Scientist: The surface this minibinder covers on the ribonuclease P protein component from Candidatus Saccharibacteria takes in a helix, neighboring strands and lysine-rich loop residues.

The target sequence is MLAQKHRFHGHASLKYVYRNGAVSRSRLFMVRAVPNSRRMDPRCSVVVSKKVLKSAVGRNRIRRRVYHLLHARLAEFVGAQDVVVMVCTAEVALVPYEELMAQLYTQLTDVGVFAPQE

The starting binder is EEEEEEEEEKRRRRRRQMEEDLPFLKQMLGDDFEEVERFFRENVSSGMSEEEYRRRFEEFKRKFQKEFDEEELRVYFWMMIEEFEFRAEHQ

Modelled complex:
């Protein structure tokens, strides 16, 4: 579980991410990230739309699953990053953990959250 | 000159990202997209203060909170704000 200090939802932070961040898109996720040199710790926000899944319980389950994936790799983040992950399909609830992690890892690398692979 | 090249690349990246964000917003907002776009067209101006942003978000939330959770409304709000501010800066 990703701790509260590593989560964010504030307006100023989101404005900055959307104005200045890099984006990676796939069928499963839209990932946006920006370095935040004014902070010591990375922060993440995970969003699931009602259009993706009407059930609030279901959306919370997906959010928790994605936060768990992010927590598992938090030590690999390059510096403090503000990261937004928007879930684009309810399929994320059904995709095996390893496949979700591989896709998310690729997209996080694309936006500079993880160091490029050699 | 390096600062000018870096700033121009940021503008190109931002423009490209916004062009791609609009189809995403249409996908995620669905049938509500046109009403949401109208909200921002009618209520966003350049140079808005932080208090003005907060007031507009509360209006946006009140209007659409039955259709969307507050967390996603914040995301859509800032995606739309960046779109319309970019239009205003580059009209």
């Amino acid at each position: 579980m990703l701790a509260q200090k590593h989560r964010f939802h504030g307006h100023a932070s989101l404005k900055y991410v959307y104005r200045n961040g890099a984006v990676s898109r796939s069928r499963l996720f839209m990932v946006r990230a920006v370095p935040n040199s004014r902070r010591m710790d990375p922060r993440c926000s995970v969003v699931v739309s009602k259009k993706v899944l009407k059930s609030a319980v279901g959306r919370n389950r997906i959010r928790r699953r994605v936060y768990h994936l992010l927590h598992a790799r938090l030590a690999e983040f390059v510096g403090a990053q503000d990261v937004v992950v928007m879930v684009c399909t309810a399929e994320v609830a059904l995709v095996p953990y390893e496949e979700l992690m591989a896709q998310l890892y690729t997209q996080l690398t694309d936006v500079g959250v993880f160091a490029p692979q050699e | 000159e390096e600062e000018e090249e870096e700033e121009e690349e940021k503008r190109r990246r931002r423009r490209r990202q916004m062009e791609e964000d609009l189809p995403f917003l249409k996908q995620m907002l669905g049938d509500d997209f046109e009403e949401v776009e109208r909200f921002f067209r009618e209520n966003v101006s350049s140079g808005m203060s932080e208090e003005e942003y907060r007031r507009r978000f509360e209006e946006f939330k009140r209007k659409f909170q039955k259709e969307f959770d507050e967390e996603e409304l914040r995301v859509y709000f800032w995606m739309m704000i960046e779109e319309f501010e970019f239009r205003a800066e580059h009209q």

Colleague: All the structures and outcomes here are computed, with nothing made or measured. Each step is compared with the template, the best design so far.

Scientist: What does V75L do, in the binder's fourth helix?

Colleague: It is predicted to impair binding. Leucine meets the target's Tyr18, Val47 and Met86 just as valine does, so the contacts don't explain the loss, though the extra bulk may fit poorly.

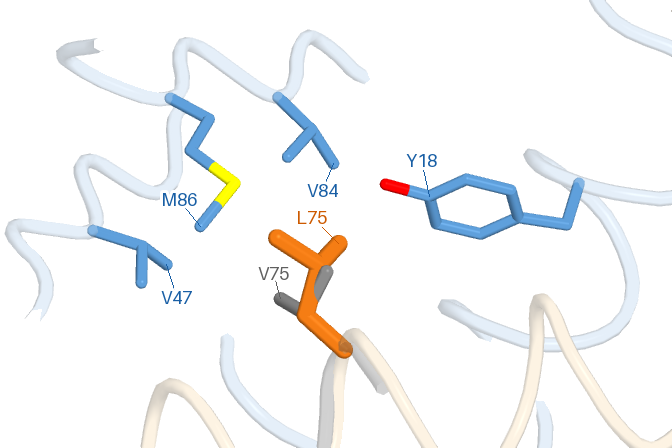
V75L, with the old side chain gray, the new one orange, and target Tyr18, Val47, Val84 and Met86 blue. Throughout, dashed lines are the polar contacts of just the one model drawn; the description keeps to bonds found in a majority of the models.

Scientist: And E67Q, in the third helix?

Colleague: Predicted affinity is about the same. Both side chains only graze the target's Lys50, so this charge seems to matter little.

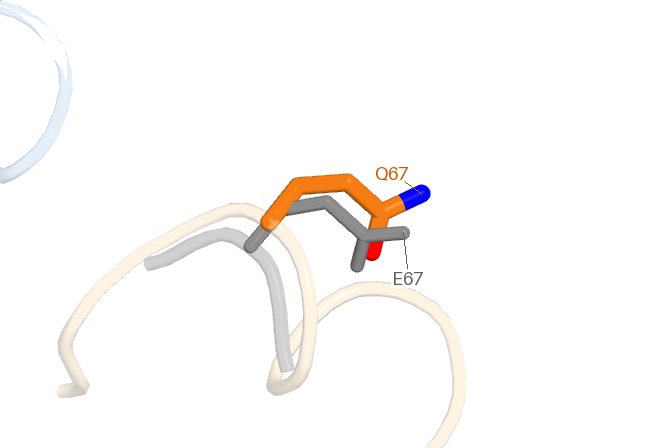
E67Q, with no target residue close enough to draw.

Scientist: What about E20L, in the first helix?

Colleague: That is a better predicted binder and becomes the template. Glutamate's salt bridge to target Arg25 gives way to leucine's light contact with Val23, Arg25 and Met30. Binder Asp21 also loses its bridge to Arg25, but Phe24 now rests against that arginine and Gln27 hydrogen-bonds to it, which may more than compensate.

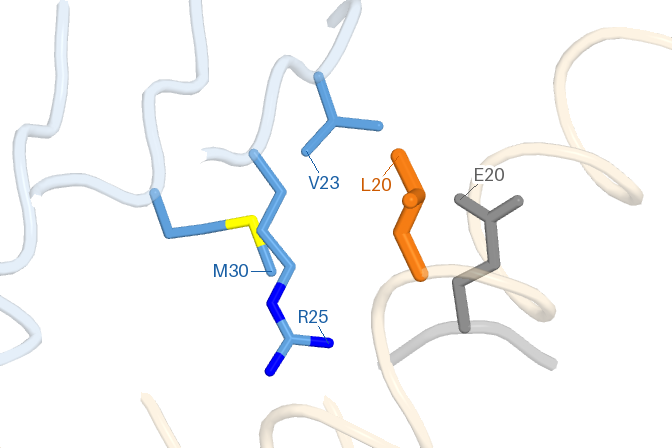
E20L beside target Val23, Arg25 and Met30.

Scientist: How does E72P+E85M fare?

Colleague: The calculation disfavors it. Binder Glu72 hydrogen-bonds to target Ser49 and the backbone of Lys50, whereas proline just sits against Val47. Methionine gives up binder Glu85's salt bridge to target Arg19, and the pose shifts. Either substitution could be responsible.

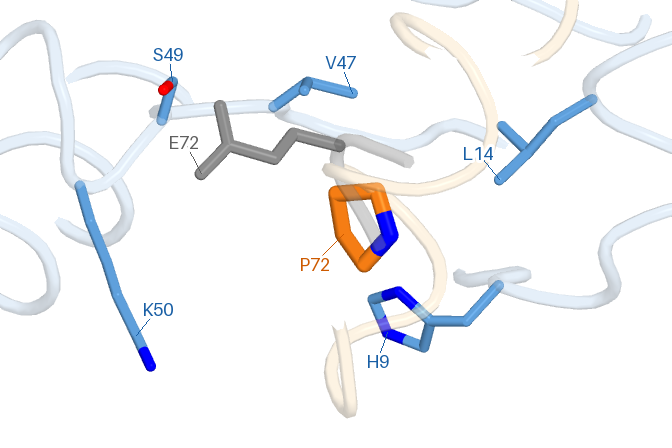
E72P near target Val47, Ser49 and Lys50.

Scientist: Take L20W+W78T.

Colleague: Predicted affinity falls sharply. The new tryptophan leans on target Arg25. In the fourth helix, threonine still reaches the target's Leu14, Lys15 and Tyr18 but loses Trp78's packing and backbone hydrogen bond with His11. Losing that broad ring is a plausible cause, though the pair isn't separated.

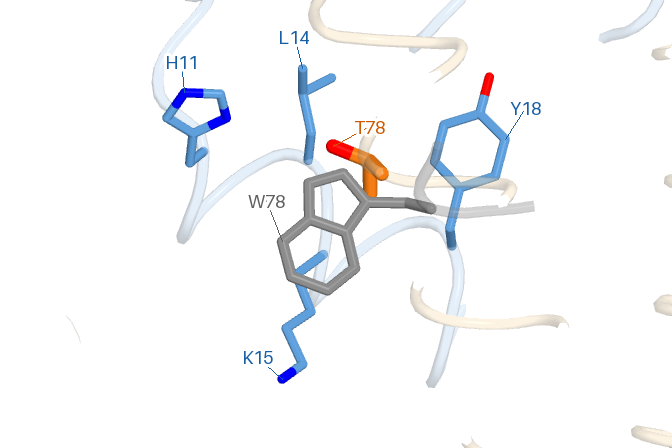
W78T facing target His11, Leu14, Lys15 and Tyr18.

Scientist: What happens with F77L?

Colleague: It is a much poorer predicted binder. Phenylalanine lies against target His11, which leucine hardly reaches. Binder Phe57 also loses His11, and Trp78 its hydrogen bond there, so the ring may help organize its aromatic neighbors.

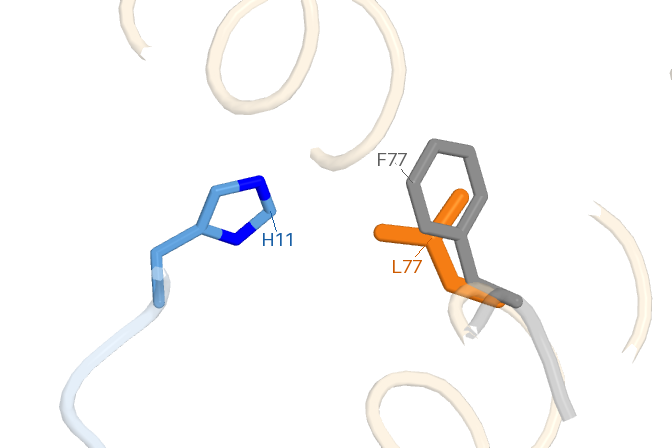
F77L beside target His11.

Scientist: And E72I+E82V?

Colleague: The pair is computed to be strongly unfavorable. Isoleucine touches target Val47 and Ser49 but cannot make Glu72's hydrogen bonds. Valine stays against target Tyr18 and Arg19 without Glu82's salt bridge to the latter. Both trade polar pairing for plain packing, which may be the cost.

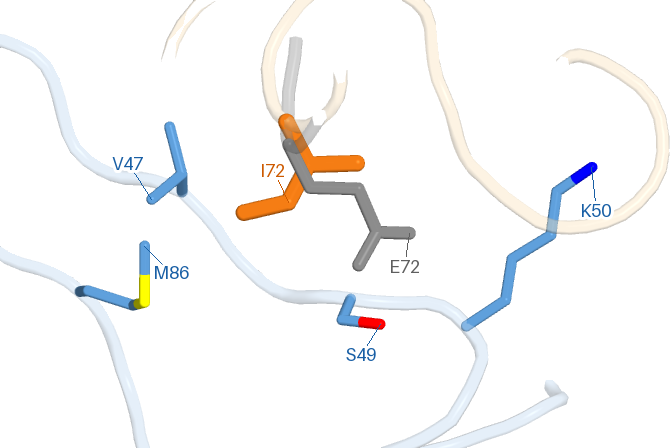
E72I near target Val47, Ser49, Lys50 and Met86.

Scientist: What comes of F24Y+E71W?

Colleague: The calculation is essentially indifferent. Tyrosine gains a hydrogen bond to the backbone of target Ser26 but leaves Met86. Tryptophan replaces Glu71's hydrogen bond to target His9 with packing against Phe8, His9 and Ser45. Gains and losses may cancel, and the template stays.

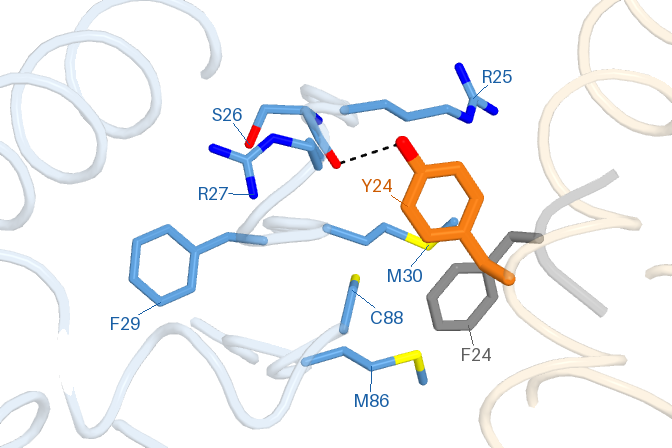
F24Y among target Arg25, Ser26, Met30, Met86 and Cys88.

Scientist: Consider R74I+W78F.

Colleague: It is predicted to impair binding severely. Binder Arg74 hydrogen-bonds to target His11 and lies against it and Leu14, while isoleucine keeps only Leu14. Phenylalanine retains His11 and Lys15, but loses Leu14, Tyr18 and tryptophan's hydrogen bond. The hold on the target's helix thins at both positions.

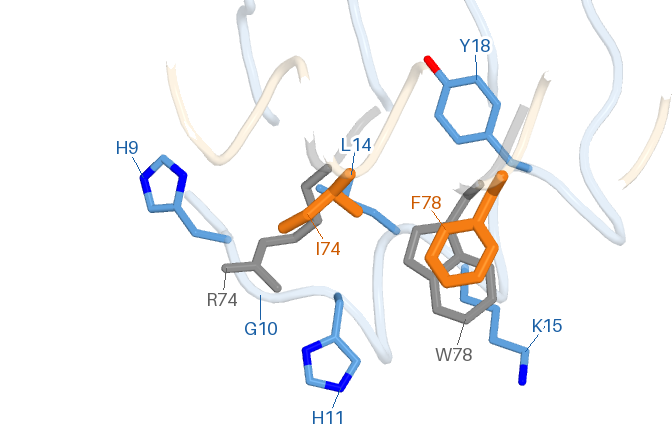
R74I+W78F near target His11, Leu14, Lys15 and Tyr18.

Scientist: What about Y53I+W78F?

Colleague: Predicted binding hardly changes. Isoleucine loses Tyr53's contact with target Lys15 and only brushes His11. Phenylalanine covers His11, Leu14 and Lys15, while binder Glu82 and Glu85 gain salt bridges to Lys15. So Phe78 can be tolerated, which suggests the previous loss involves R74I, although the partner substitutions differ.

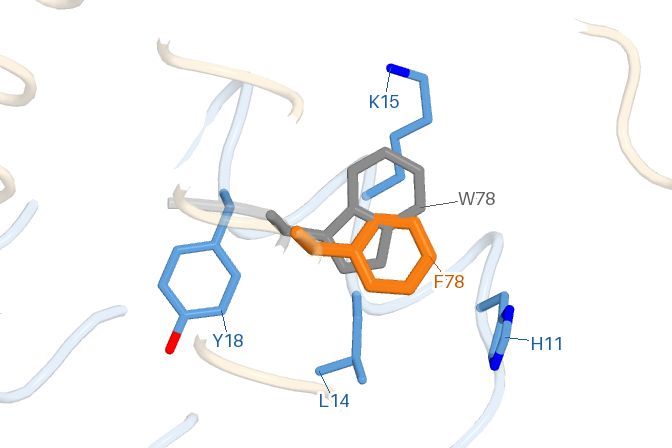
W78F facing target His11, Leu14, Lys15 and Tyr18.

Scientist: How about V75N?

Colleague: The calculation favors it, and it joins E20L in the template. Asparagine keeps valine's contacts with target Tyr18 and Met86 and adds a hydrogen bond to Tyr18. A compact polar group apparently suits this spot better than leucine's bulk. Binder Gln27 and Met28 also gain contacts with target Cys88. Binder Phe77 loses His11 here, so that contact alone cannot explain the F77L result.

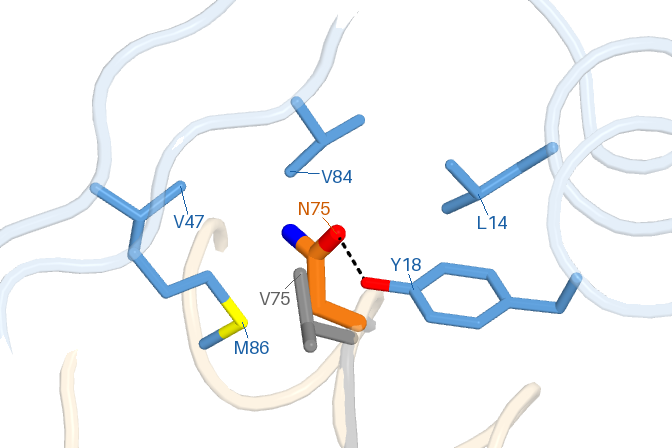
V75N among target Leu14, Tyr18, Val47, Val84 and Met86.

Scientist: And E50D, in the third helix?

Colleague: Predicted affinity holds about level. Glutamate has no consistent target contact in this comparison, and the shorter aspartate, with the same charge, merely skims target Lys15.

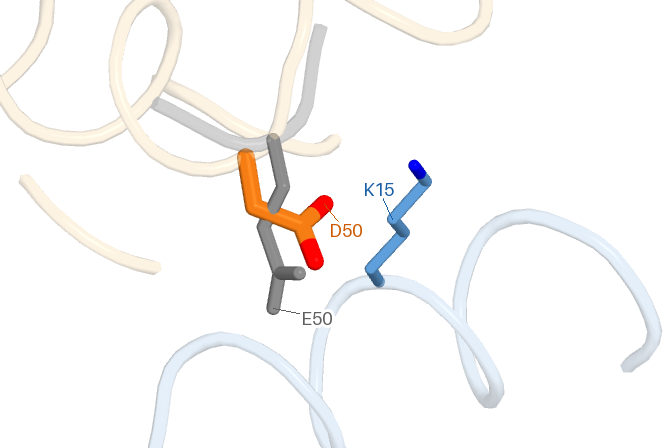
E50D near target Lys15.

Scientist: What does E1N+R14K do?

Colleague: It is predicted to improve binding, and both substitutions enter the template. The binder's first residue has no lasting target contact either way. Binder Arg14 sits near the like charge of target Arg19, whereas lysine hydrogen-bonds to that residue's backbone. Binder Tyr53 also gains a hydrogen bond to Arg19. The contacts point to Lys14, without isolating it.

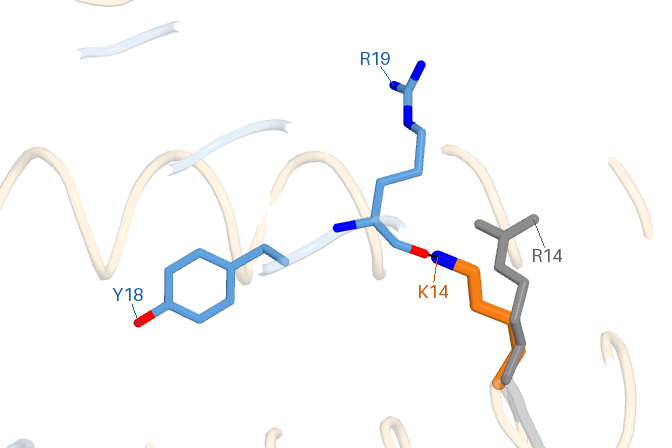
R14K beside target Tyr18 and Arg19.

Scientist: What about E72Y?

Colleague: The calculation strongly disfavors it. No reliable binding arrangement emerges, so the new contacts are unknown. A bulky ring presumably cannot reproduce glutamate's hydrogen bonds to target Ser49 and the Lys50 backbone.

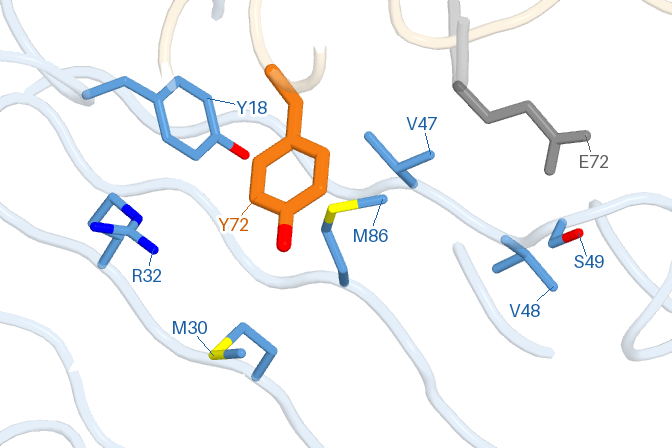
E72Y laid onto the earlier design's pose, near target Val47, Val48 and Ser49.

Scientist: And Q27H+R74K?

Colleague: It is neither a better nor a poorer predicted binder. Histidine keeps Gln27's hydrogen bond to the backbone of target Cys88 but drops the one to Arg25. Lysine lies along target His11 and Leu14 as arginine does, with its hydrogen bond moving from His11 to the His9 backbone. Unlike isoleucine, it offers length and a positive tip, which may suffice.

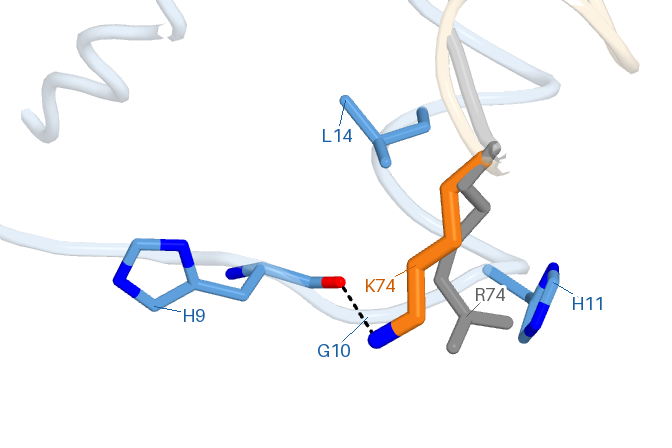
R74K near target His9, Gly10, His11 and Leu14.

Scientist: How does E71D compare?

Colleague: The computed effect is negligible. Glutamate hydrogen-bonds to target His9 and touches Val47, while aspartate scarcely reaches either. Together with the tryptophan variant, that suggests a permissive position.

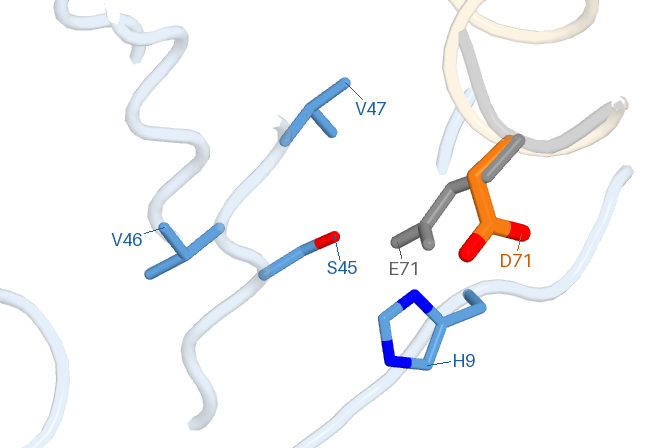
E71D near target His9, Ser45, Val46 and Val47.

Scientist: What happens with K66W, in the third helix?

Colleague: Predicted affinity drops steeply. The complex cannot be modelled with confidence, yet the original lysine only glances off target Lys50, so its contacts offer no explanation.

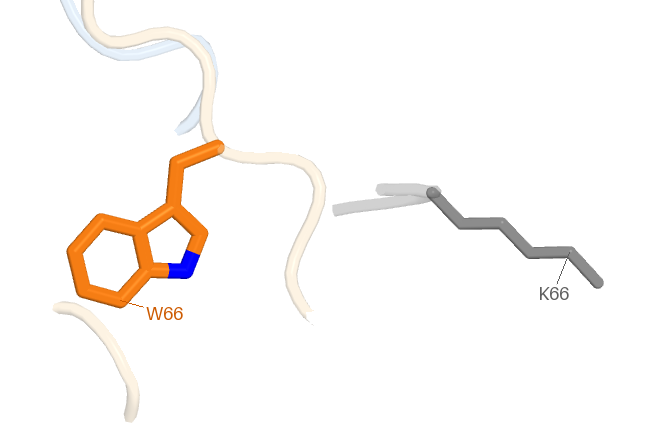
K66W laid onto the earlier design's pose, with no target residue close enough to draw.

Scientist: Take K14R+W78M.

Colleague: It is computed to be unfavorable. Arginine loses lysine's backbone hydrogen bond and again sits by the like charge of target Arg19. Methionine preserves Trp78's packing with target His11, Leu14, Lys15 and Tyr18, but not its hydrogen bond to His11. Either loss could contribute.

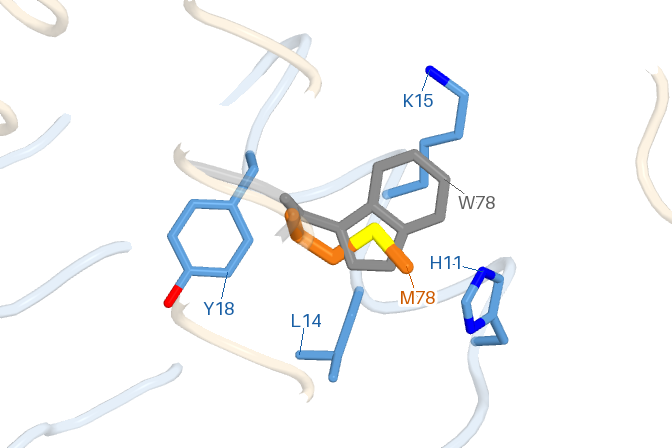
W78M facing target His11, Leu14, Lys15 and Tyr18.

Scientist: And D69N+E72D?

Colleague: That is a far poorer predicted binder. Asp69, in the loop before the binder's fourth helix, forms salt bridges with target Lys50 and Arg59, while neutral asparagine only skirts Arg63. Aspartate at 72 keeps the charge but meets target Val47 and loses the hydrogen bonds to Ser49 and Lys50. Charge and reach may both matter, though they change together.

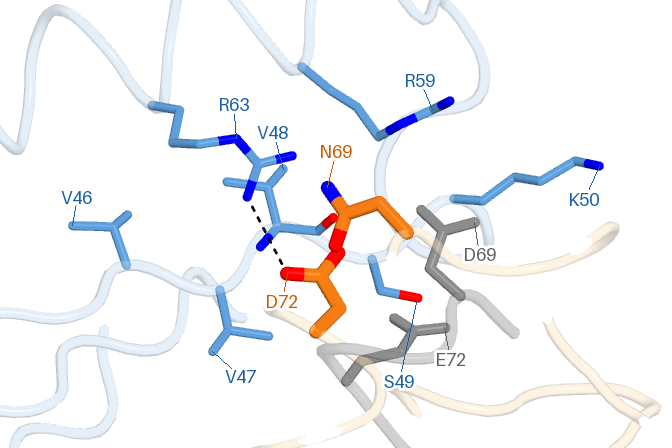
D69N+E72D near target Val47, Ser49, Lys50, Arg59 and Arg63.

Scientist: Which design comes out best overall?

Colleague: The one carrying E1N+R14K+E20L+V75N. It is a far better predicted binder than the start, with a confidently modelled interface.

Its sequence is NEEEEEEEEKRRRKRRQMELDLPFLKQMLGDDFEEVERFFRENVSSGMSEEEYRRRFEEFKRKFQKEFDEEELRNYFWMMIEEFEFRAEHQ

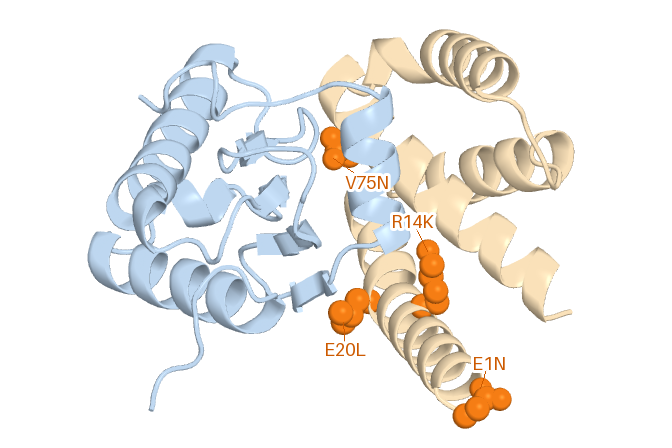
The final complex, with the target pale blue, the binder pale orange and side chains differing from the start as orange spheres.

Scientist: So what does this target want from a binder?

Colleague: The predictions favor acids facing its basic patches: binder Asp69 toward target Lys50 and Arg59, and Glu82 and Glu85 toward Arg19, though these change only in paired steps. Binder Glu72 suits target Ser49 and the Lys50 backbone, and every variant replacing it lowers predicted affinity.

Around target His11 and Leu14, they favor the binder's Phe77, a large aromatic at 78 and a long basic side chain at 74. Target Tyr18 is best served by a compact hydrogen-bonding residue, binder Asn75. In the binder's first helix, they favor leucine over glutamate at 20, an aromatic at 24 against target Arg25, Met30 and Cys88, and probably lysine over arginine at 14.

Binder positions 50, 67 and 71 look tolerant of the changes tried. The calculation argues against leucine at 75 or 77, tryptophan at 66, and stripping polar partners from the target's basic surface wherever no new contacts make up for them.